The target is a putative transposase, with this sequence: MYSYNRCDRNPERNHKKIRKKKGYFCLQVKGNQKALKEDIEDYFADKGFRKKLKGEGMYSRKTEKQRGRLETREYYYTEEIEWFIKRNKEWKEVKGIGASILTTEENGKKQEQKRYYITNITGEWKNL

The starting binder is a nanobody, numbered sequentially along its chain rather than by an antibody scheme: QVQLQESGGGLVQTGGSLRLSCKASGRNFELRRAAWSRQAPGKQREFVASIIVKFDLEYYSGSVKGRFTVSRDNAKETVYLQMNDLKPEDSAVYYCAAYAKPYDQGDSTYPWYWGRGTQVTVSS

Here is the predicted structure of the unmutated complex.
């Protein structure tokens, strides 16, 4: 079922099909939505809430090694977002927010890429 | 630069209360997040509580939930930790940490600042 696929880099065509039928979405938050991104960044940067999400099973991690390159992908998710809706009322249809952190290690160099997501698709966060 | 100073530690009997303060000082900064941690002798530093200031959103470790309350006073640039129903296991040096944005710094990464700690001792 396409609606249960990962948010990260999902084809827009597939999202349009789901939205057209039931209004479901999973969208990456881009830099041109500065205020929205900053709120989500501040939440997922907090060590306390990261610990909370790990303890609640709202965290996953996958490590892959290919051609001497180590990639670690971490995912955090929450549906406890009343604070987010209060501050971002135009996004009241959002039911969850997420973050992914890609850490790449190659030749002693470590790089990190963070992405943030909003979705109204619940129950499928592990397929991000 | 931002500097953090904890105060309010001391000796208290089991069942008692203490209120810790963490005053952030400096020029042209925005306090964004704060956290309390503690370290007892011979143990690793552990998370106690955090607050995301602009959301007024708080989180507590399981060992202190229901007994401790983190809060803030915007006018004084101060974060508090109210500790009630204290137990000998709560004895530790308590540290405040803050994520503060100096207005005169550019984009991206904001530094964490750490206080020197304040001792809390709970007698049996």
């Amino acid at each position: 079922m396409y609606s249960y696929n990962r948010c990260d880099r999902n084809p827009e065509r597939n999202h349009k099909k789901i939205r057209k039928k039931k209004g479901y979405f999973c969208l990456q938050v881009k830099g041109n939505q500065k205020a929205l991104k900053e709120d989500i960044e501040d939440y997922f940067a907090d060590k306390g809430f990261r610990k909370k999400l790990k303890g609640e099973g709202m965290y996953s991690r996958k490590t892959e090694k290919q051609r001497g390159r180590l990639e670690t992908r971490e995912y955090y998710y929450t549906e406890e977002i009343e604070w987010f809706i209060k501050r971002n009322k135009e996004w009241k249809e959002v039911k969850g927010i997420g973050a992914s952190i890609l850490t790449t290690e190659e030749n002693g160099k470590k790089q990190e890429q963070k992405r943030y997501y909003i979705t109204n698709i619940t129950g499928e966060w592990k397929n991000l | 630069q931002v500097q953090l100073q904890e105060s309010g530690g001391g000796l208290v009997q089991t069942g008692g209360s203490l209120r810790l303060s963490c005053k952030a000082s400096g020029r042209n900064f925005e306090l964004r997040r704060a956290a309390w941690s503690r370290q007892a002798p011979g143990k690793q530093r552990e998370f106690v509580a955090s607050i995301i200031v602009k959301f007024d959103l708080e989180y507590y470790s399981g060992s202190v939930k229901g007994r401790f309350t983190v809060s803030r006073d915007n006018a004084k640039e101060t974060v508090y930790l109210q500790m009630n129903d204290l137990k000998p296991e709560d004895s530790a040096v308590y540290y405040c940490a803050a994520y503060a944005k100096p207005y005169d710094q550019g984009d991206s990464t904001y530094p964490w600042y750490w206080g020197r700690g304040t001792q809390v001792t709970v007698s049996s």

The target site is mostly helical. It combines acidic residues (Glu38, Asp39, Asp42 and Asp46) with an aromatic patch (Tyr43, Phe49 and Trp83) and the basic Lys52 and Arg87. The nanobody meets it mainly through CDR2, with help from CDR1. All structures and outcomes here are computed predictions, assessed at the interface, rather than measurements. Each variant makes replacements in the best nanobody so far, called the template.

What happens with p.Arg32Leu and p.Arg33Gly in CDR1, plus p.Tyr59Asn in CDR2? The variant ranks about level with the template, which stays. Leu32 trades a salt bridge with target Asp42 for packing, and Gly33 gives up contact with target Ala45 and Asp46. Asn59 still rests against target Phe49 and Lys52 and adds a hydrogen bond to the backbone of target Gly48, while binder Ser50 loses its bond to target Asp46. Gains and losses may roughly cancel.

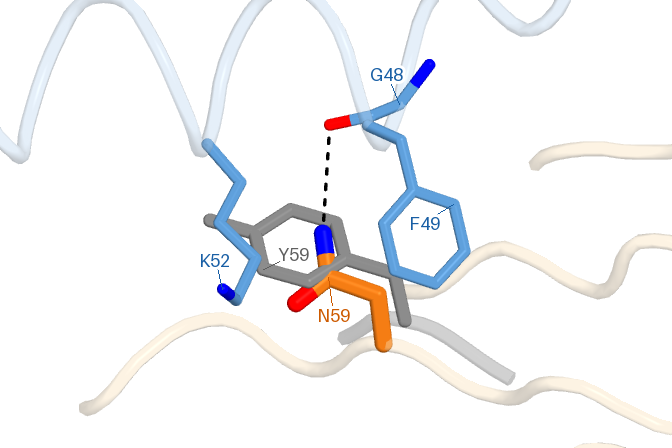
The p.Tyr59Asn replacement, with the old side chain gray, the new one orange, and target Gly48, Phe49 and Lys52 blue. In every panel, a dashed line is a polar contact in that particular model; a bond that most other predictions lack is treated as absent in the text.

How does p.Ser50Lys in CDR2 fare? It ranks far lower. The serine hydrogen-bonds to target Asp46, whereas the lysine variant has no reliable predicted placement. A positive charge beside an aspartate sounds attractive, but lysine may be too long for this space.

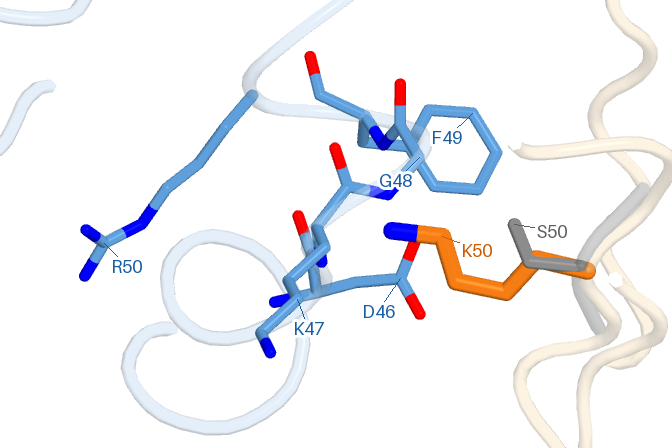
The p.Ser50Lys variant laid onto the template's pose, beside target Asp46, Lys47, Gly48, Phe49 and Arg50.

What about p.Ser50Val, p.Ile52Leu and p.Tyr59Phe together in CDR2? This combination ranks lower. Leu52 keeps isoleucine's contacts with target Tyr43, Asp46 and Phe49, and Phe59 keeps tyrosine's partners. Val50 packs against target Asp46 and Phe49 but cannot supply serine's hydrogen bond. Removing two hydroxyls is a plausible cost, though no replacement is isolated.

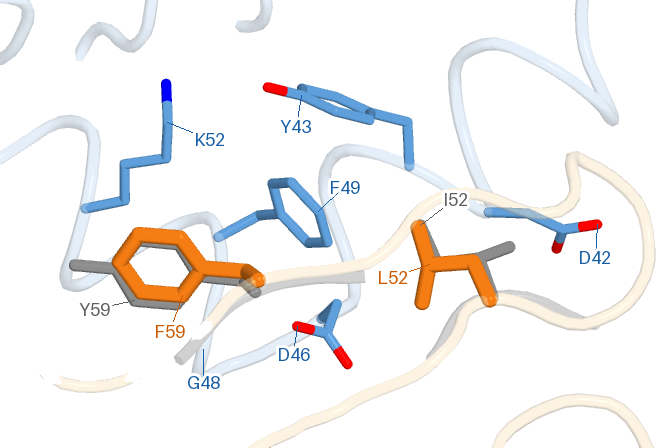
The p.Ile52Leu and p.Tyr59Phe replacements with target Asp42, Tyr43, Asp46, Gly48, Phe49 and Lys52.

Where do p.Ile52Met, p.Phe55Thr and p.Leu57Asn leave the design? It ranks much lower. All three original CDR2 side chains lie against the target's aromatic patch, and the variant yields no dependable pose. Two become polar, which may suit that surface poorly, but their effects cannot be separated here.

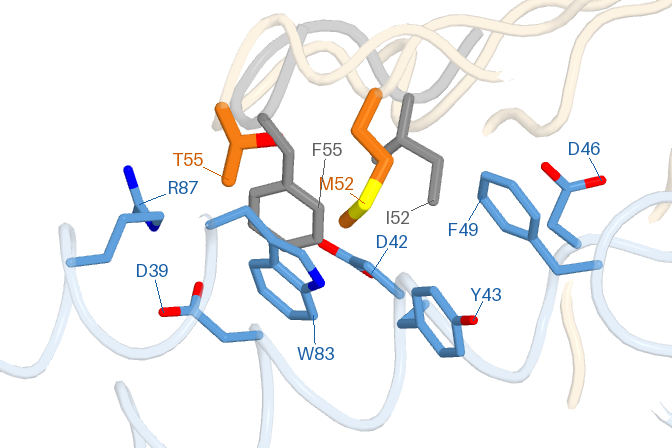
The p.Ile52Met and p.Phe55Thr replacements among target Asp39, Asp42, Tyr43, Asp46, Phe49, Trp83 and Arg87.

What does p.Tyr59Phe do alone? The variant ranks far below the template. Binder Tyr59 lies against target Gly48, Phe49 and Lys52, and without its hydroxyl the predicted arrangement becomes uncertain. Since asparagine is tolerated in the first variant, a polar group may matter here, although the tyrosine shows no hydrogen bond to the target.

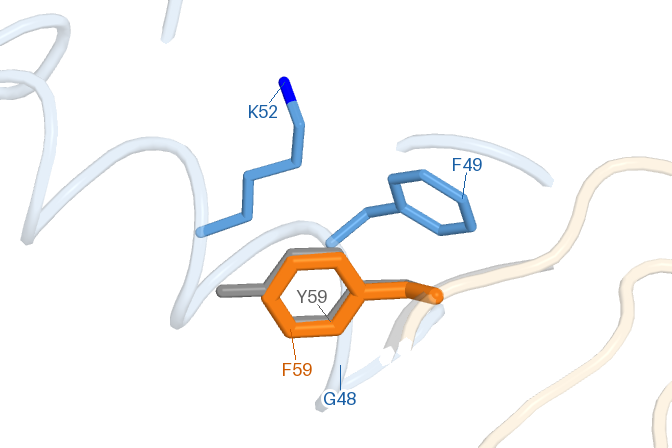
The p.Tyr59Phe replacement beside target Gly48, Phe49 and Lys52.

How does the design respond to p.Glu58Thr, next door in CDR2? Its rank is essentially unchanged, and the template stays. Both side chains only graze target Phe49, suggesting that this position contributes little.

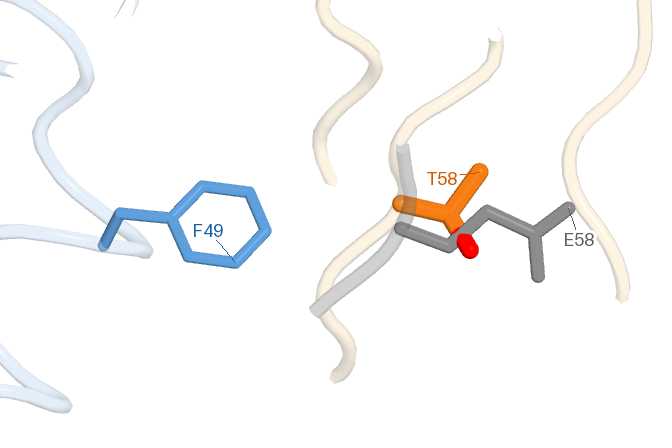
The p.Glu58Thr replacement near target Phe49.

What comes of p.Leu57Asn by itself? It ranks far lower. Leucine nestles against target Tyr43, Phe49 and Trp83, while the asparagine variant cannot be placed with confidence. A polar amide is probably a poor substitute for a hydrocarbon among these rings.

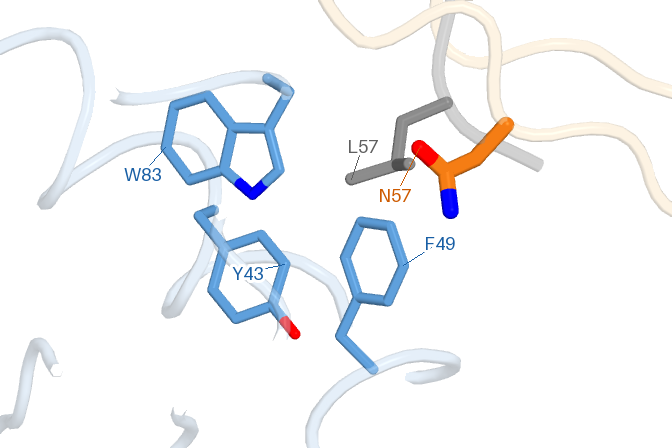
The p.Leu57Asn replacement with target Tyr43, Phe49 and Trp83.

What if p.Lys54Leu and p.Glu58Thr in CDR2 join p.Tyr110Thr in CDR3? This variant ranks higher and becomes the template, carrying all three forward. Binder Lys54 forms salt bridges with target Asp39 and Asp42, but also sits near the positive target Arg87. Leu54 loses the bridges and merely brushes that arginine. Meanwhile, binder Arg32 and Arg33 gain packing against target Asp42, and binder Phe55 leaves target Tyr43. Relief of charge repulsion is a reasonable guess, since positions 58 and 110 make little or no contact, but the replacement at 54 is never tested alone.

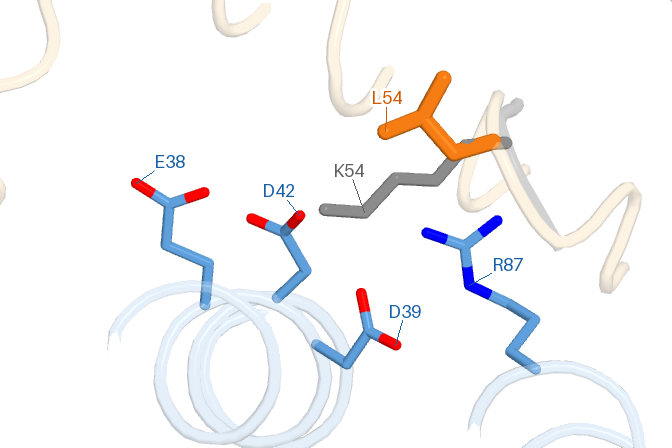
The p.Lys54Leu replacement with target Glu38, Asp39, Asp42 and Arg87.

How does p.Leu57Glu fare on this template? It ranks much lower. Leucine's packing against target Tyr43, Phe49 and Trp83 gives way to an uncertain pose. Burying a charge among aromatic rings is generally costly, and both single replacements at 57 point to a need for a hydrophobic side chain.

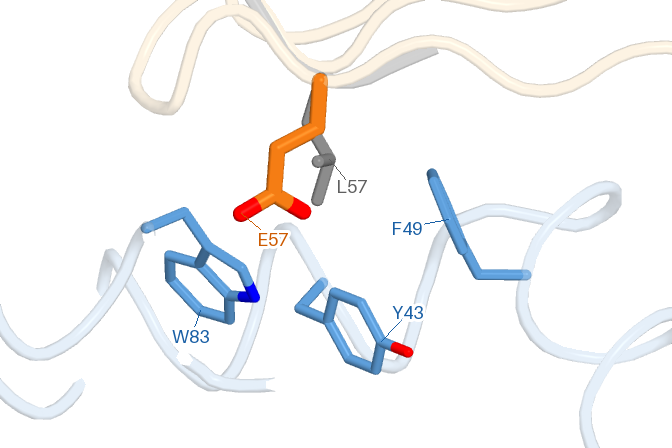
The p.Leu57Glu variant laid onto the template's pose, beside target Tyr43, Phe49 and Trp83.

What does p.Tyr59Phe do in the new background? The variant ranks lower. This time the phenylalanine is placed against target Gly48, Phe49 and Lys52, just as tyrosine is. The contacts do not explain the drop, but the preference for the hydroxyl holds on both templates.

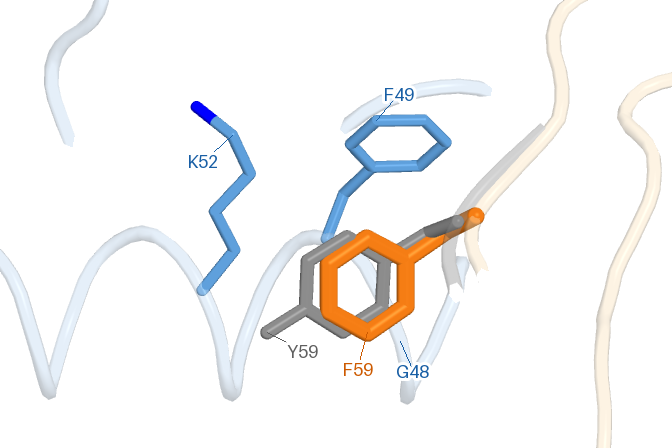
The p.Tyr59Phe replacement against target Gly48, Phe49 and Lys52.

And p.Phe55Gly in CDR2? It ranks higher, making this the new template. The phenylalanine ring contacts target Asp39, Asp42, Trp83 and Arg87, whereas glycine only skims the latter two. Binder Ile52 also loses contact with target Asp46. However, binder Arg32 gains a salt bridge to target Asp39, despite approaching target Arg87, and binder Arg33 gains one to target Asp46. Removing the ring, or freeing the backbone, may let CDR1 settle against the acidic residues.

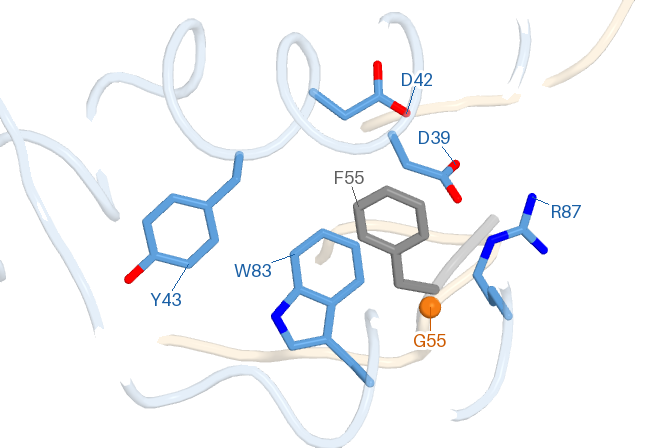
The p.Phe55Gly replacement with target Asp39, Asp42, Tyr43, Trp83 and Arg87.

What follows from p.Arg32Ile, p.Tyr59Ile and p.Asp107Val, one in each CDR? The result ranks far lower. No trustworthy pose emerges. In the template, Arg32 forms salt bridges with target Glu38, Asp39 and Asp42, Tyr59 covers target Gly48, Phe49 and Lys52, and binder Asp107 has no stable contact. The first two replacements are therefore the likelier causes.

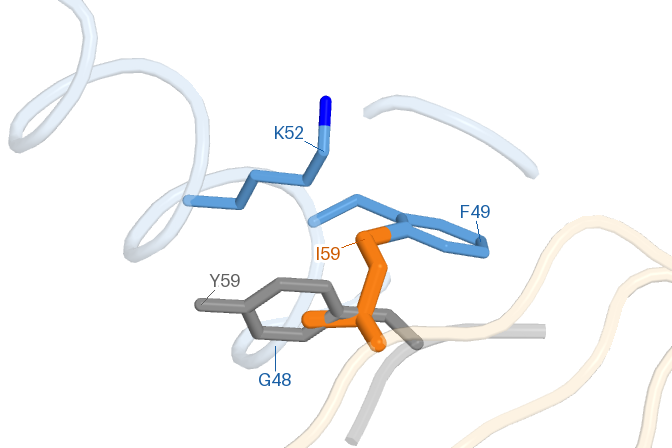
The p.Tyr59Ile replacement near target Gly48, Phe49 and Lys52.

How about p.Arg32Gly, p.Leu54Trp and p.Lys101Trp, again spanning the three CDRs? This variant ranks far below the template. The pose shifts, and Trp54 extends leucine's contact with target Arg87 to target Asp39, Asp42 and Trp83. Both tryptophans hydrogen-bond to target Asp42. Yet Gly32 loses the arginine's salt bridges, and the bridge from binder Lys101 to target Glu38 disappears. The added contacts apparently cannot make up for the lost charge pairing.

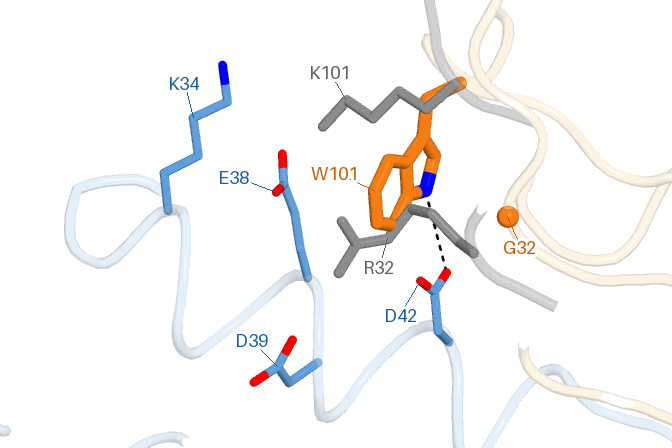
The p.Lys101Trp and p.Arg32Gly replacements with target Lys34, Glu38, Asp39 and Asp42.

Where does a variant with p.Arg32Gln, p.Leu54Val and p.Tyr59Phe land? It ranks much lower. Its placement is too uncertain to read new contacts. Glutamine cannot form arginine's salt bridges, valine shortens a side chain that now rests on target Arg87, and Phe59 is already unfavorable alone, so any of them could contribute.

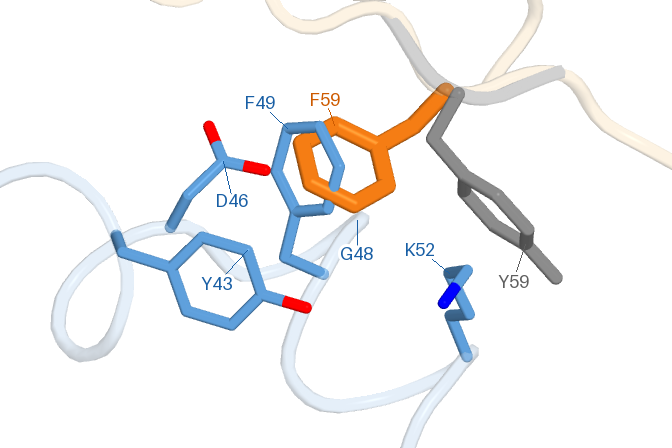
The p.Tyr59Phe replacement, with the variant laid onto the template's pose, beside target Tyr43, Asp46, Gly48, Phe49 and Lys52.

What is the effect of p.Arg33Val in CDR1? The variant ranks higher and becomes the template. Valine gives up arginine's salt bridge to target Asp46 and its hydrogen bond to the backbone of target Ala45, but still packs against target Asp42 and Asp46. Elsewhere, binder Ser50, Ile52 and Tyr99 gain packing against target Phe49, Trp83 and Ala45, respectively. A compact side chain may allow a closer fit across the loops.

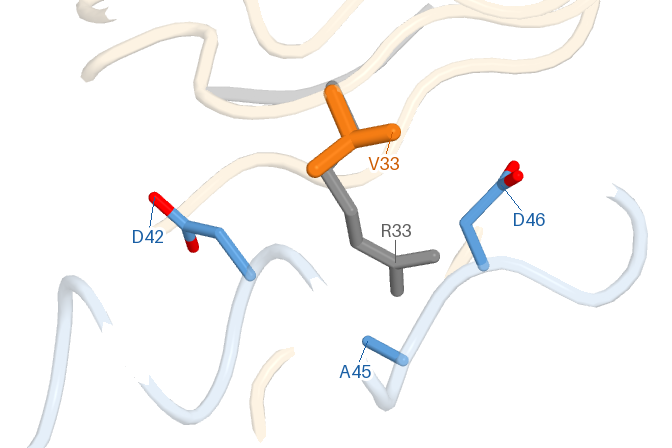
The p.Arg33Val replacement with target Asp42, Ala45 and Asp46.

The best design overall carries p.Arg33Val, p.Lys54Leu, p.Phe55Gly, p.Glu58Thr and p.Tyr110Thr. It ranks far higher than the start and has a confidently predicted interface. Its sequence is: QVQLQESGGGLVQTGGSLRLSCKASGRNFELRVAAWSRQAPGKQREFVASIIVLGDLTYYSGSVKGRFTVSRDNAKETVYLQMNDLKPEDSAVYYCAAYAKPYDQGDSTTPWYWGRGTQVTVSS

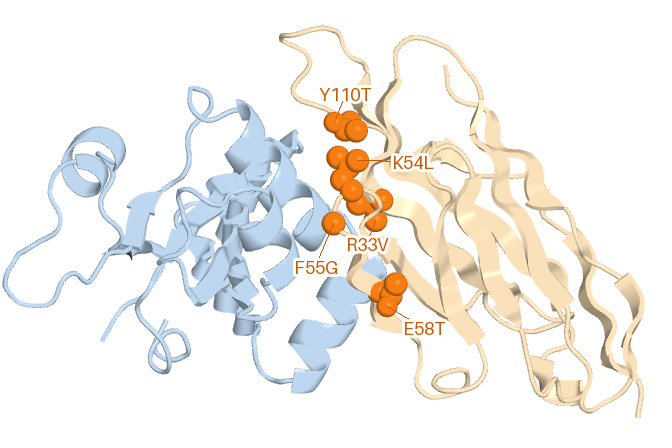
The final complex, with the target pale blue, the binder pale orange, and side chains that differ from the start as orange spheres.

So what does this target want from a binder? The predictions favor hydrophobic side chains on its aromatic patch, supplied by binder Ile52 and Leu57, and positive charges facing its acidic helix, supplied by binder Arg32 and Lys101. The case for those charges rests on combined replacements, and an early variant tolerates Leu32. On the binder, they also favor a small hydrogen-bonding serine at 50, tyrosine over phenylalanine at 59, compact valine at 33, glycine at 55 and, less certainly, uncharged leucine at 54. Binder Phe47, Tyr99 and Trp112 complete the interface around target Ala45, Asp46 and Gly48. The predictions argue against a polar or charged residue at 57, lysine at 50, removing the hydroxyl at 59, and combinations that sacrifice the salt bridges of Arg32 once it reaches across the acidic helix.